The target is a C-type lectin-like protein from Hemiscylliidae.

Target sequence: MARRYCPSGFIYFGYCYKFVLEKKTWIDAELHCQHLSPGGHLASLHGMEQNNVLAEMIRNSQNKCAPIWIGLNDVHKEGTFQWSDGSASDFMYWMKGEPNNLDGTEHCGQILFENSVQWNDARCSSPLCFLCSYKLPSPCCE

Starting nanobody (VHH) sequence: EVQLVESGGGVVQPGGSLRLSCVASRITSEYYIMAWYRQTPGNQRDWLATILLFDRTVYADSVKGRFTVSRDNAKNTVYLQMNSLRPEDTALYYCRDLSFDYWGQGTLVTVSS

Predicted structure:
Amino acid sequence: MARRYCPSGFIYFGYCYKFVLEKKTWIDAELHCQHLSPGGHLASLHGMEQNNVLAEMIRNSQNKCAPIWIGLNDVHKEGTFQWSDGSASDFMYWMKGEPNNLDGTEHCGQILFENSVQWNDARCSSPLCFLCSYKLPSPCCE
Amino acid sequence: EVQLVESGGGVVQPGGSLRLSCVASRITSEYYIMAWYRQTPGNQRDWLATILLFDRTVYADSVKGRFTVSRDNAKNTVYLQMNSLRPEDTALYYCRDLSFDYWGQGTLVTVSS
Repeated sequence: MARRYCPSGFIYFGYCYKFVLEKKTWIDAELHCQHLSPGGHLASLHGMEQNNVLAEMIRNSQNKCAPIWIGLNDVHKEGTFQWSDGSASDFMYWMKGEPNNLDGTEHCGQILFENSVQWNDARCSSPLCFLCSYKLPSPCCE
Repeated sequence: EVQLVESGGGVVQPGGSLRLSCVASRITSEYYIMAWYRQTPGNQRDWLATILLFDRTVYADSVKGRFTVSRDNAKNTVYLQMNSLRPEDTALYYCRDLSFDYWGQGTLVTVSS
């Protein structure tokens, strides 16, 4: 079941997470994730345990691509960050001094593996590798 | 449906060691993502350790260096090795499947002199 619905990815709390080793702007990465499956998006983060698990799961693969995009962005309103999947902004793990809104332009969230997997804001136009997620059917409903 | 059965709990003296086991009823061709938690009366369940694909592990600060999580995929079993046990480690210990969010029923560990 898990392999069939989440090829080349891993499952955490009913979501398939896929690390894409291909550099894209934030918006192109978000569109890529949306095309993987209905309801696909760049991954959102909602707690320390999840943040650390996701980062550790991709650490083996990310040696060629760091930092990476997550779904955090202020595209709709500069300085106001939200998740592209529409989930609540109920957890923040910014690196000290971030977000700094450098250049006063649109910024998007990235994970920094060098700083205890904390987040940084970066220009959304930068090409980076990225982490997609999409929800899987519940196993109880098979 | 995943079914999880913990075992290995019991009574042990301070400074002692104990190994807990969690047997899962289902396995994929990949490793499970599994975690251990514990609960004392009147408190929320505290996360202790997670074992990921390729046996990568993450620990809570409170147990780092004393507890080790490992697995045997041939037996669909995840272990929690607990060393240098203290009275405050007394709790009901749970394993949890983090892929689909299933809990075991728990195994009791009592650390007392």

Every structure and every effect on binding described here is a computational prediction, not a measurement.

## Step 1: Val58→Ile/Ser99→Tyr/Phe100→Lys

The binder's Val58, in CDR2, rests on target Glu56. In CDR3, Ser99 touches target Ile11 and hydrogen-bonds to its backbone, while its own backbone bonds to those of target Phe13 and Gly14. Neighbouring Phe100 lies against target Met1, Ile11, Gly14, Leu136 and Pro139.

The triple mutant ranks worse than the starting design, which remains the parent sequence. It has no reliable predicted pose, and the effects of the three mutations cannot be separated.

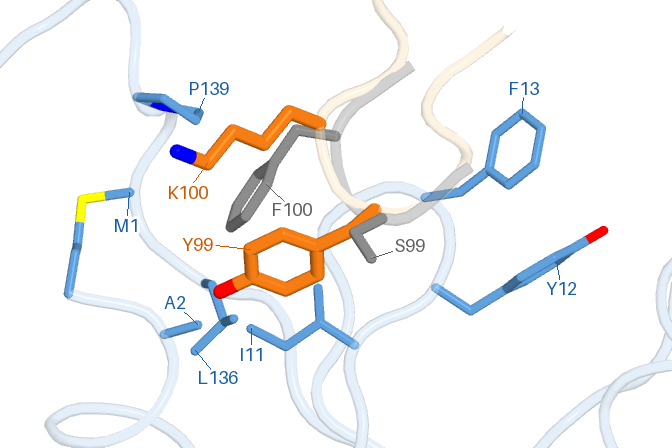
Ser99→Tyr/Phe100→Lys laid onto the parent pose, with old side chains in gray, new ones in orange and target residues, including Ile11, Phe13 and Leu136, in blue. In every panel, a dashed line is a polar contact in that particular model; the text goes by what most predictions agree on, which may be fewer bonds.

## Step 2: Leu52→Asp

Aspartate replaces a CDR2 leucine that contacts target Val53, Glu56 and Met57. The variant ranks worse and cannot be placed on the target with confidence. A carboxylate is probably ill suited to a site made of two nonpolar side chains and another acid.

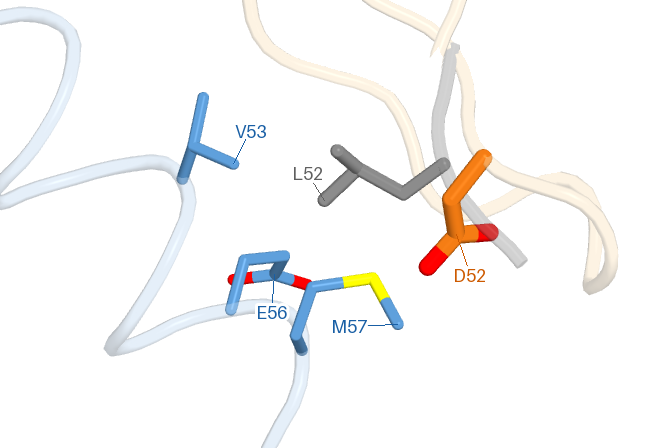
Leu52→Asp laid onto the parent pose, beside target Val53, Glu56 and Met57.

## Step 3: Phe100→Gly

This mutation removes the CDR3 ring that meets target Met1, Ile11, Gly14, Leu136 and Pro139. Without it, the design ranks worse, and its pose is uncertain. Glycine likely leaves this nonpolar patch uncovered and may also loosen the loop.

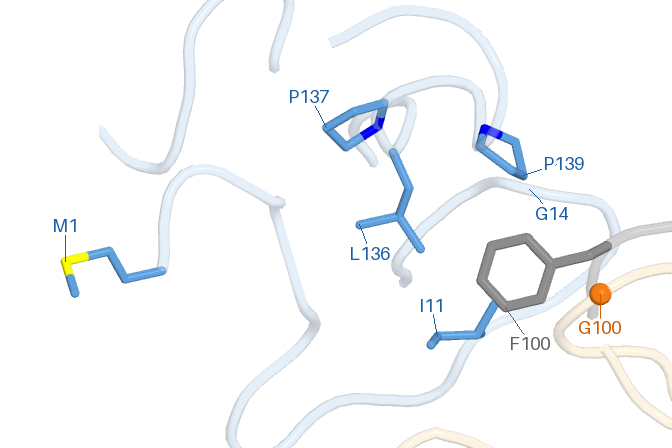
Phe100→Gly near target Met1, Ile11, Gly14, Leu136 and Pro139.

## Step 4: Ser99→Met

The binder's Ser99, hydrogen-bonded to the target backbone at Ile11, Phe13 and Gly14, becomes methionine. The result ranks worse, with no dependable model of the complex. Like the tyrosine of step 1, methionine may be too large for a place where the two backbones run so close.

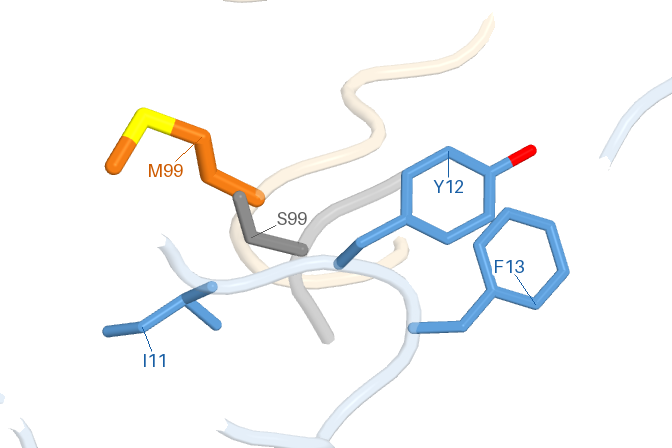
Ser99→Met beside target Ile11, Tyr12 and Phe13.

## Step 5: Leu53→Phe/Leu98→Gly/Asp101→Gly

Leu53 of CDR2 touches target Phe10 and Met57. In CDR3, Leu98 lies against target Tyr12 and Phe13 and shares a backbone hydrogen bond with the latter, which the binder's Asp101 also contacts. This combination ranks far better and becomes the parent sequence.

Phe53 rests on target Met57, Gly98 keeps only the backbone bond, and Gly101 just grazes target Phe13. Elsewhere, binder Val58 gains contact with target Asn52, while Ser99 and Phe100 lose their contacts with target Ile11. A less bulky CDR3 may settle more easily around the target's aromatic rings, although this step alone cannot assign the credit.

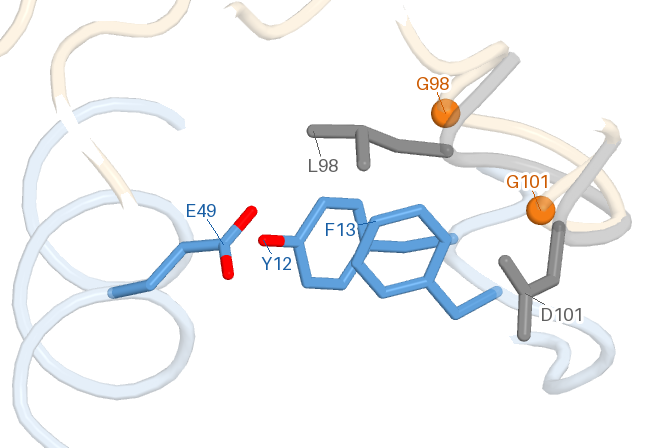
Leu98→Gly/Asp101→Gly with target Tyr12, Phe13 and Glu49.

## Step 6: Gly98→Leu

Leucine returns to binder position 98, where glycine offers only a backbone bond to target Phe13. The reversion ranks far worse and leaves no trustworthy pose. Because Phe53 and Gly101 are retained, it shows that the gain in step 5 depends on removing this leucine, whose bulk probably crowds target Tyr12 and Phe13.

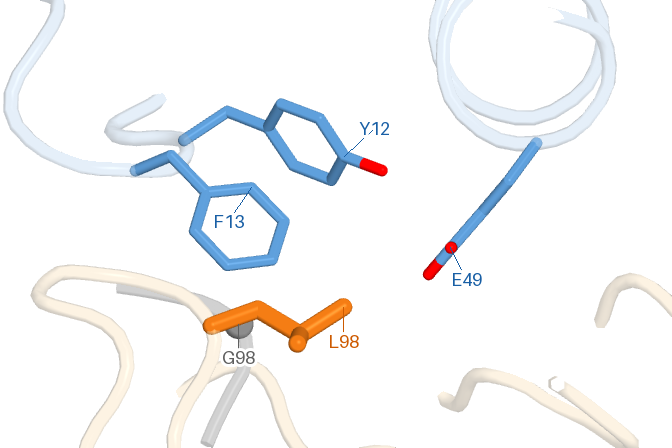
Gly98→Leu next to target Tyr12, Phe13 and Glu49.

## Step 7: Asp97→Val

Asp97 of CDR3 makes only marginal contact with target Phe13. With valine there, the design ranks far worse and has no well-defined placement. So faint a contact does not explain the loss, and the aspartate may instead help to shape the loop.

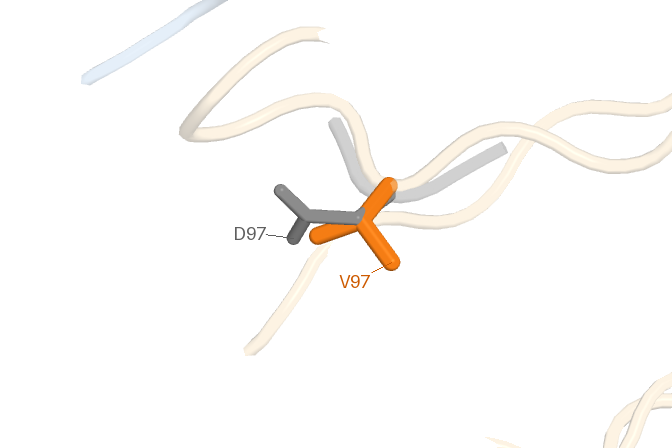
Asp97→Val, with no target residue near enough to be drawn.

## Step 8: Gly98→Ala

A methyl group is added to binder Gly98, the backbone partner of target Phe13. The variant ranks better and is carried forward as the parent sequence.

Ala98 preserves the hydrogen bond and also meets target Tyr12 and Phe13. Framework Tyr37 gains packing against target Glu49, while Ile33 of CDR1 loses contact with target Tyr12. Alanine appears large enough to reach the aromatic pair without the crowding inferred for leucine.

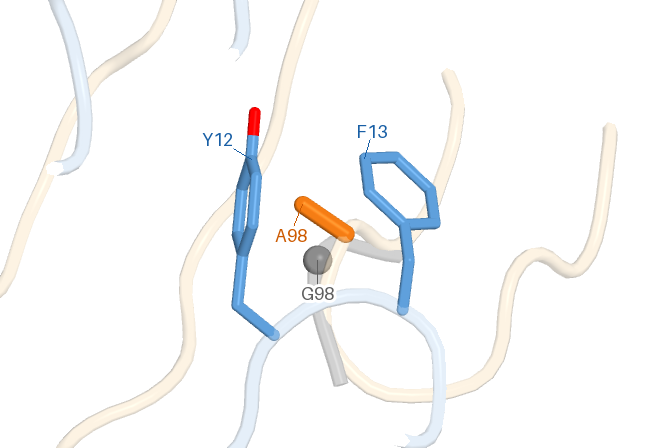
Gly98→Ala beside target Tyr12 and Phe13.

## Step 9: Arg56→Gln/Val58→Pro/Asp97→Asn

In CDR2, Arg56 lightly brushes target Glu56 and Asn60, and Val58 sits against target Asn52 and Glu56. Binder Asp97 still scarcely reaches target Phe13. Together, the mutations rank far worse, and no convincing pose emerges. Proline could distort the strand leaving CDR2, and step 7 suggests that position 97 is sensitive, but neither effect is isolated here.

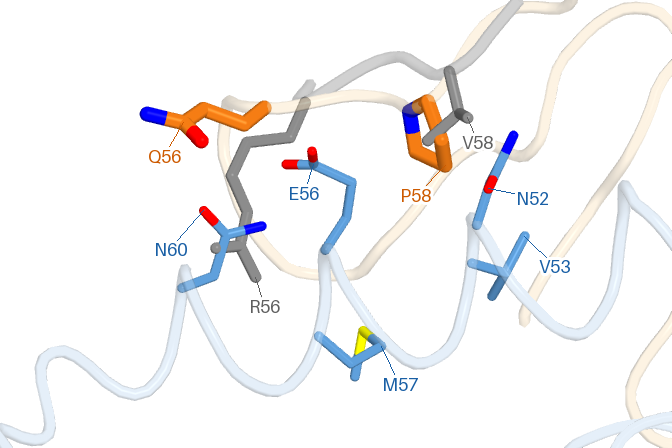
Arg56→Gln/Val58→Pro with target residues including Asn52, Glu56 and Asn60.

## Step 10: Ile33→Met/Thr50→Tyr/Val58→Thr

All three binder residues face a target helix: Ile33 meets its Met57, Thr50 of CDR2 its Val53, and Val58 its Asn52 and Glu56. The variant ranks far worse than the parent sequence, and its position on the target is unresolved. Tyrosine may overfill the space that Thr50 occupies, though either companion mutation could contribute.

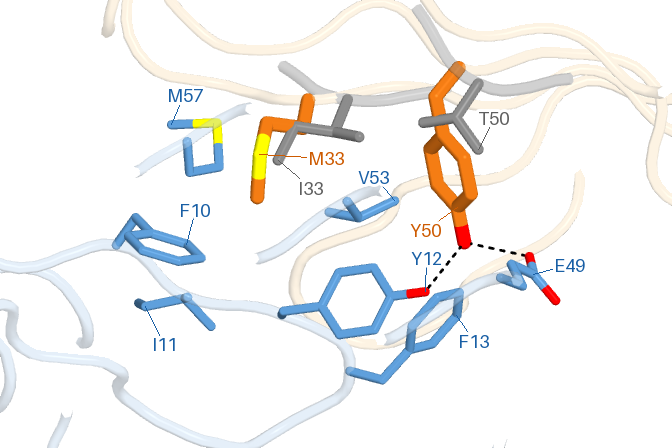
Ile33→Met/Thr50→Tyr among target residues including Phe10, Tyr12, Val53 and Met57.

## Step 11: Ile33→Leu/Phe53→Leu/Ala98→Pro

Binder Ile33 and Phe53 both touch target Met57, while Ala98 adjoins target Tyr12 and Phe13. Changing all three gives a design that ranks worse.

Pro98 retains alanine's contacts, but Leu33 shifts to target Phe10 and Leu53 has no consistent partner. Binder Leu52 also trades target Met57 for Phe10. Thr50 gains a hydrogen bond to target Tyr12, whereas Ser99 loses its backbone bond to target Phe13. Losing that bond and the packing around Met57 plausibly outweighs the new contacts.

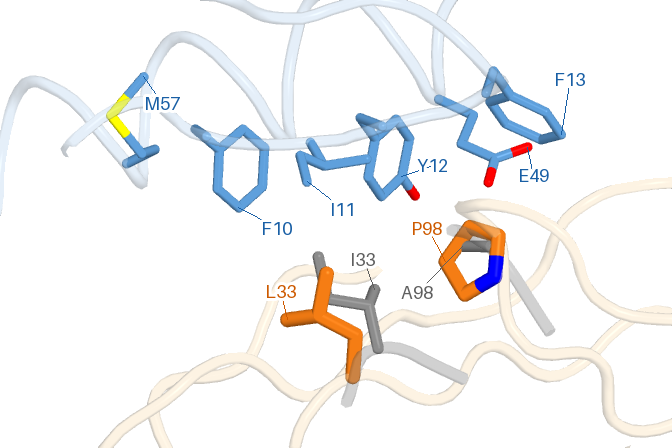
Ile33→Leu/Ala98→Pro with target residues including Phe10, Tyr12, Phe13 and Met57.

## Step 12: Phe100→Tyr

A hydroxyl is added to binder Phe100, which has no persistent target contact in the current parent sequence. The two designs rank about equally, and phenylalanine is kept. Tyr100 contacts target Ile11 and Gly14 without evident benefit, suggesting that either aromatic ring is tolerated.

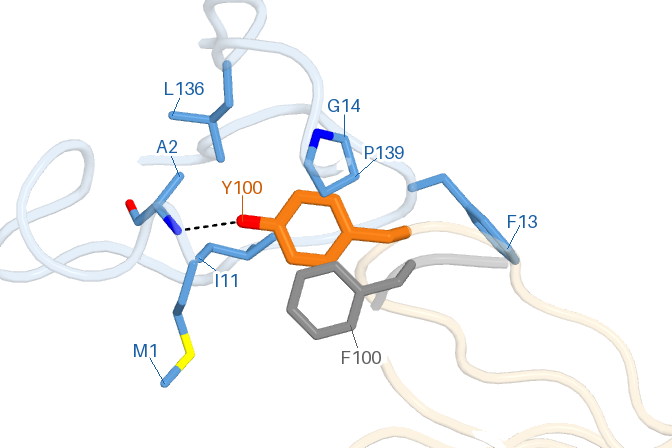
Phe100→Tyr near target residues including Ile11, Gly14, Leu136 and Pro139.

## Step 13: Arg56→Trp

Tryptophan replaces the CDR2 arginine that skims target Glu56 and Asn60. This mutant ranks worse. Trp56 leans on target Asn60, and binder Ile33 moves from target Met57 to Tyr12. The cost may come from that shift or from removing a positive charge near target Glu56.

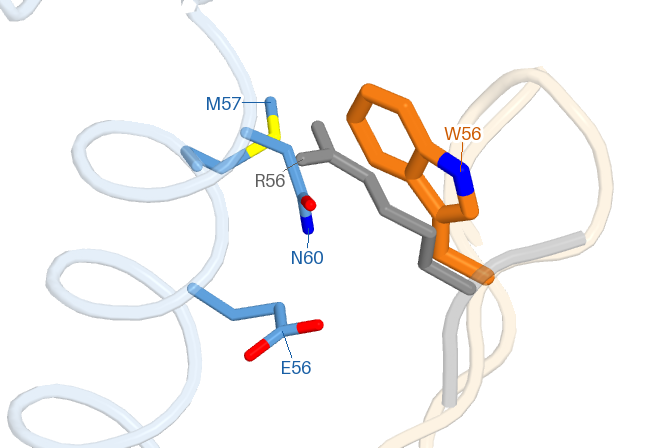
Arg56→Trp beside target Glu56, Met57 and Asn60.

## Step 14: Leu52→Ile

Binder Leu52, now against target Glu56 and Met57, is exchanged for its β-branched isomer. Isoleucine ranks better and enters the parent sequence. It keeps the same partners, while the adjacent Phe53 gains contact with target Phe10. The altered branching probably helps CDR2 fit this largely nonpolar surface.

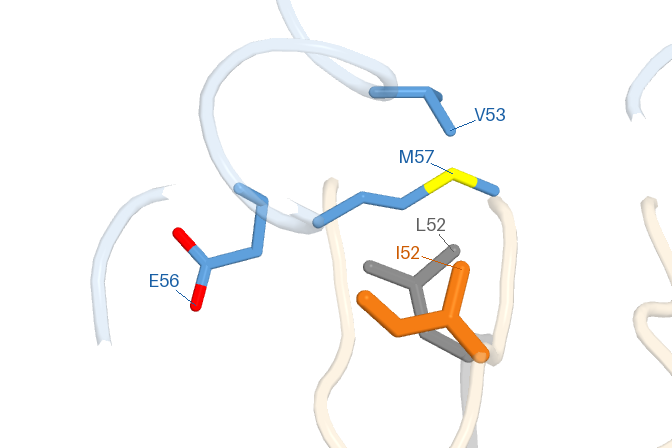
Leu52→Ile with target Val53, Glu56 and Met57.

## Step 15: Ala98→Arg

Arginine takes the place of the CDR3 alanine that lies against target Tyr12 and Phe13. The design ranks far worse, so alanine stays. Arg98 retains both contacts and the backbone bond, and even adds a salt bridge to target Glu49. The contacts therefore do not explain the outcome, but as with leucine, fitting a large side chain here may cost more than it returns.

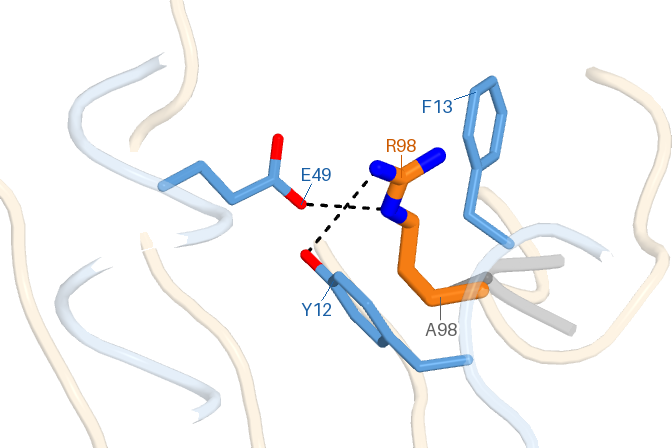
Ala98→Arg near target Tyr12, Phe13 and Glu49.

## What the predictions favor

The best design is that of step 14, which carries Leu52→Ile/Leu53→Phe/Leu98→Ala/Asp101→Gly. It ranks far better than the starting design, and its interface is predicted with confidence.

Final sequence: EVQLVESGGGVVQPGGSLRLSCVASRITSEYYIMAWYRQTPGNQRDWLATIIFFDRTVYADSVKGRFTVSRDNAKNTVYLQMNSLRPEDTALYYCRDASFGYWGQGTLVTVSS

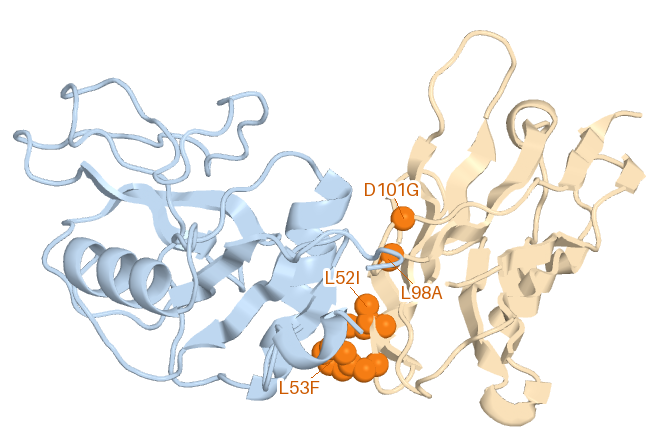
The final complex, with the target in pale blue, the binder in pale orange and side chains that differ from the start as orange spheres.

The predictions favor a CDR3 that runs close to the target, with binder positions 98 and 99 hydrogen-bonding to the backbone at target Phe13 and Gly14. Alanine is the best residue tried at 98, and serine is preferred to methionine at 99. Position 100 suits an aromatic ring near target Ile11, Leu136 and Pro139, and Asp97 is worth keeping despite its minimal contact.

Along the target helix, the favored binder offers nonpolar Ile33, Ile52 and Phe53 to target Met57, and compact Thr50 and Val58 to target Val53. Its Arg56 forms a salt bridge with target Glu56, while framework Tyr37 and Trp47 meet target Glu49. Of these binder positions, only 52 and 56 are tested singly, and the separate contributions of Phe53 and Gly101 remain unknown.

The predictions disfavor bulk at binder positions 98 and 99, aspartate at 52, tryptophan at 56, valine at 97 and glycine at 100. Against this target, a close, uncrowded fit appears to matter more than additional contacts.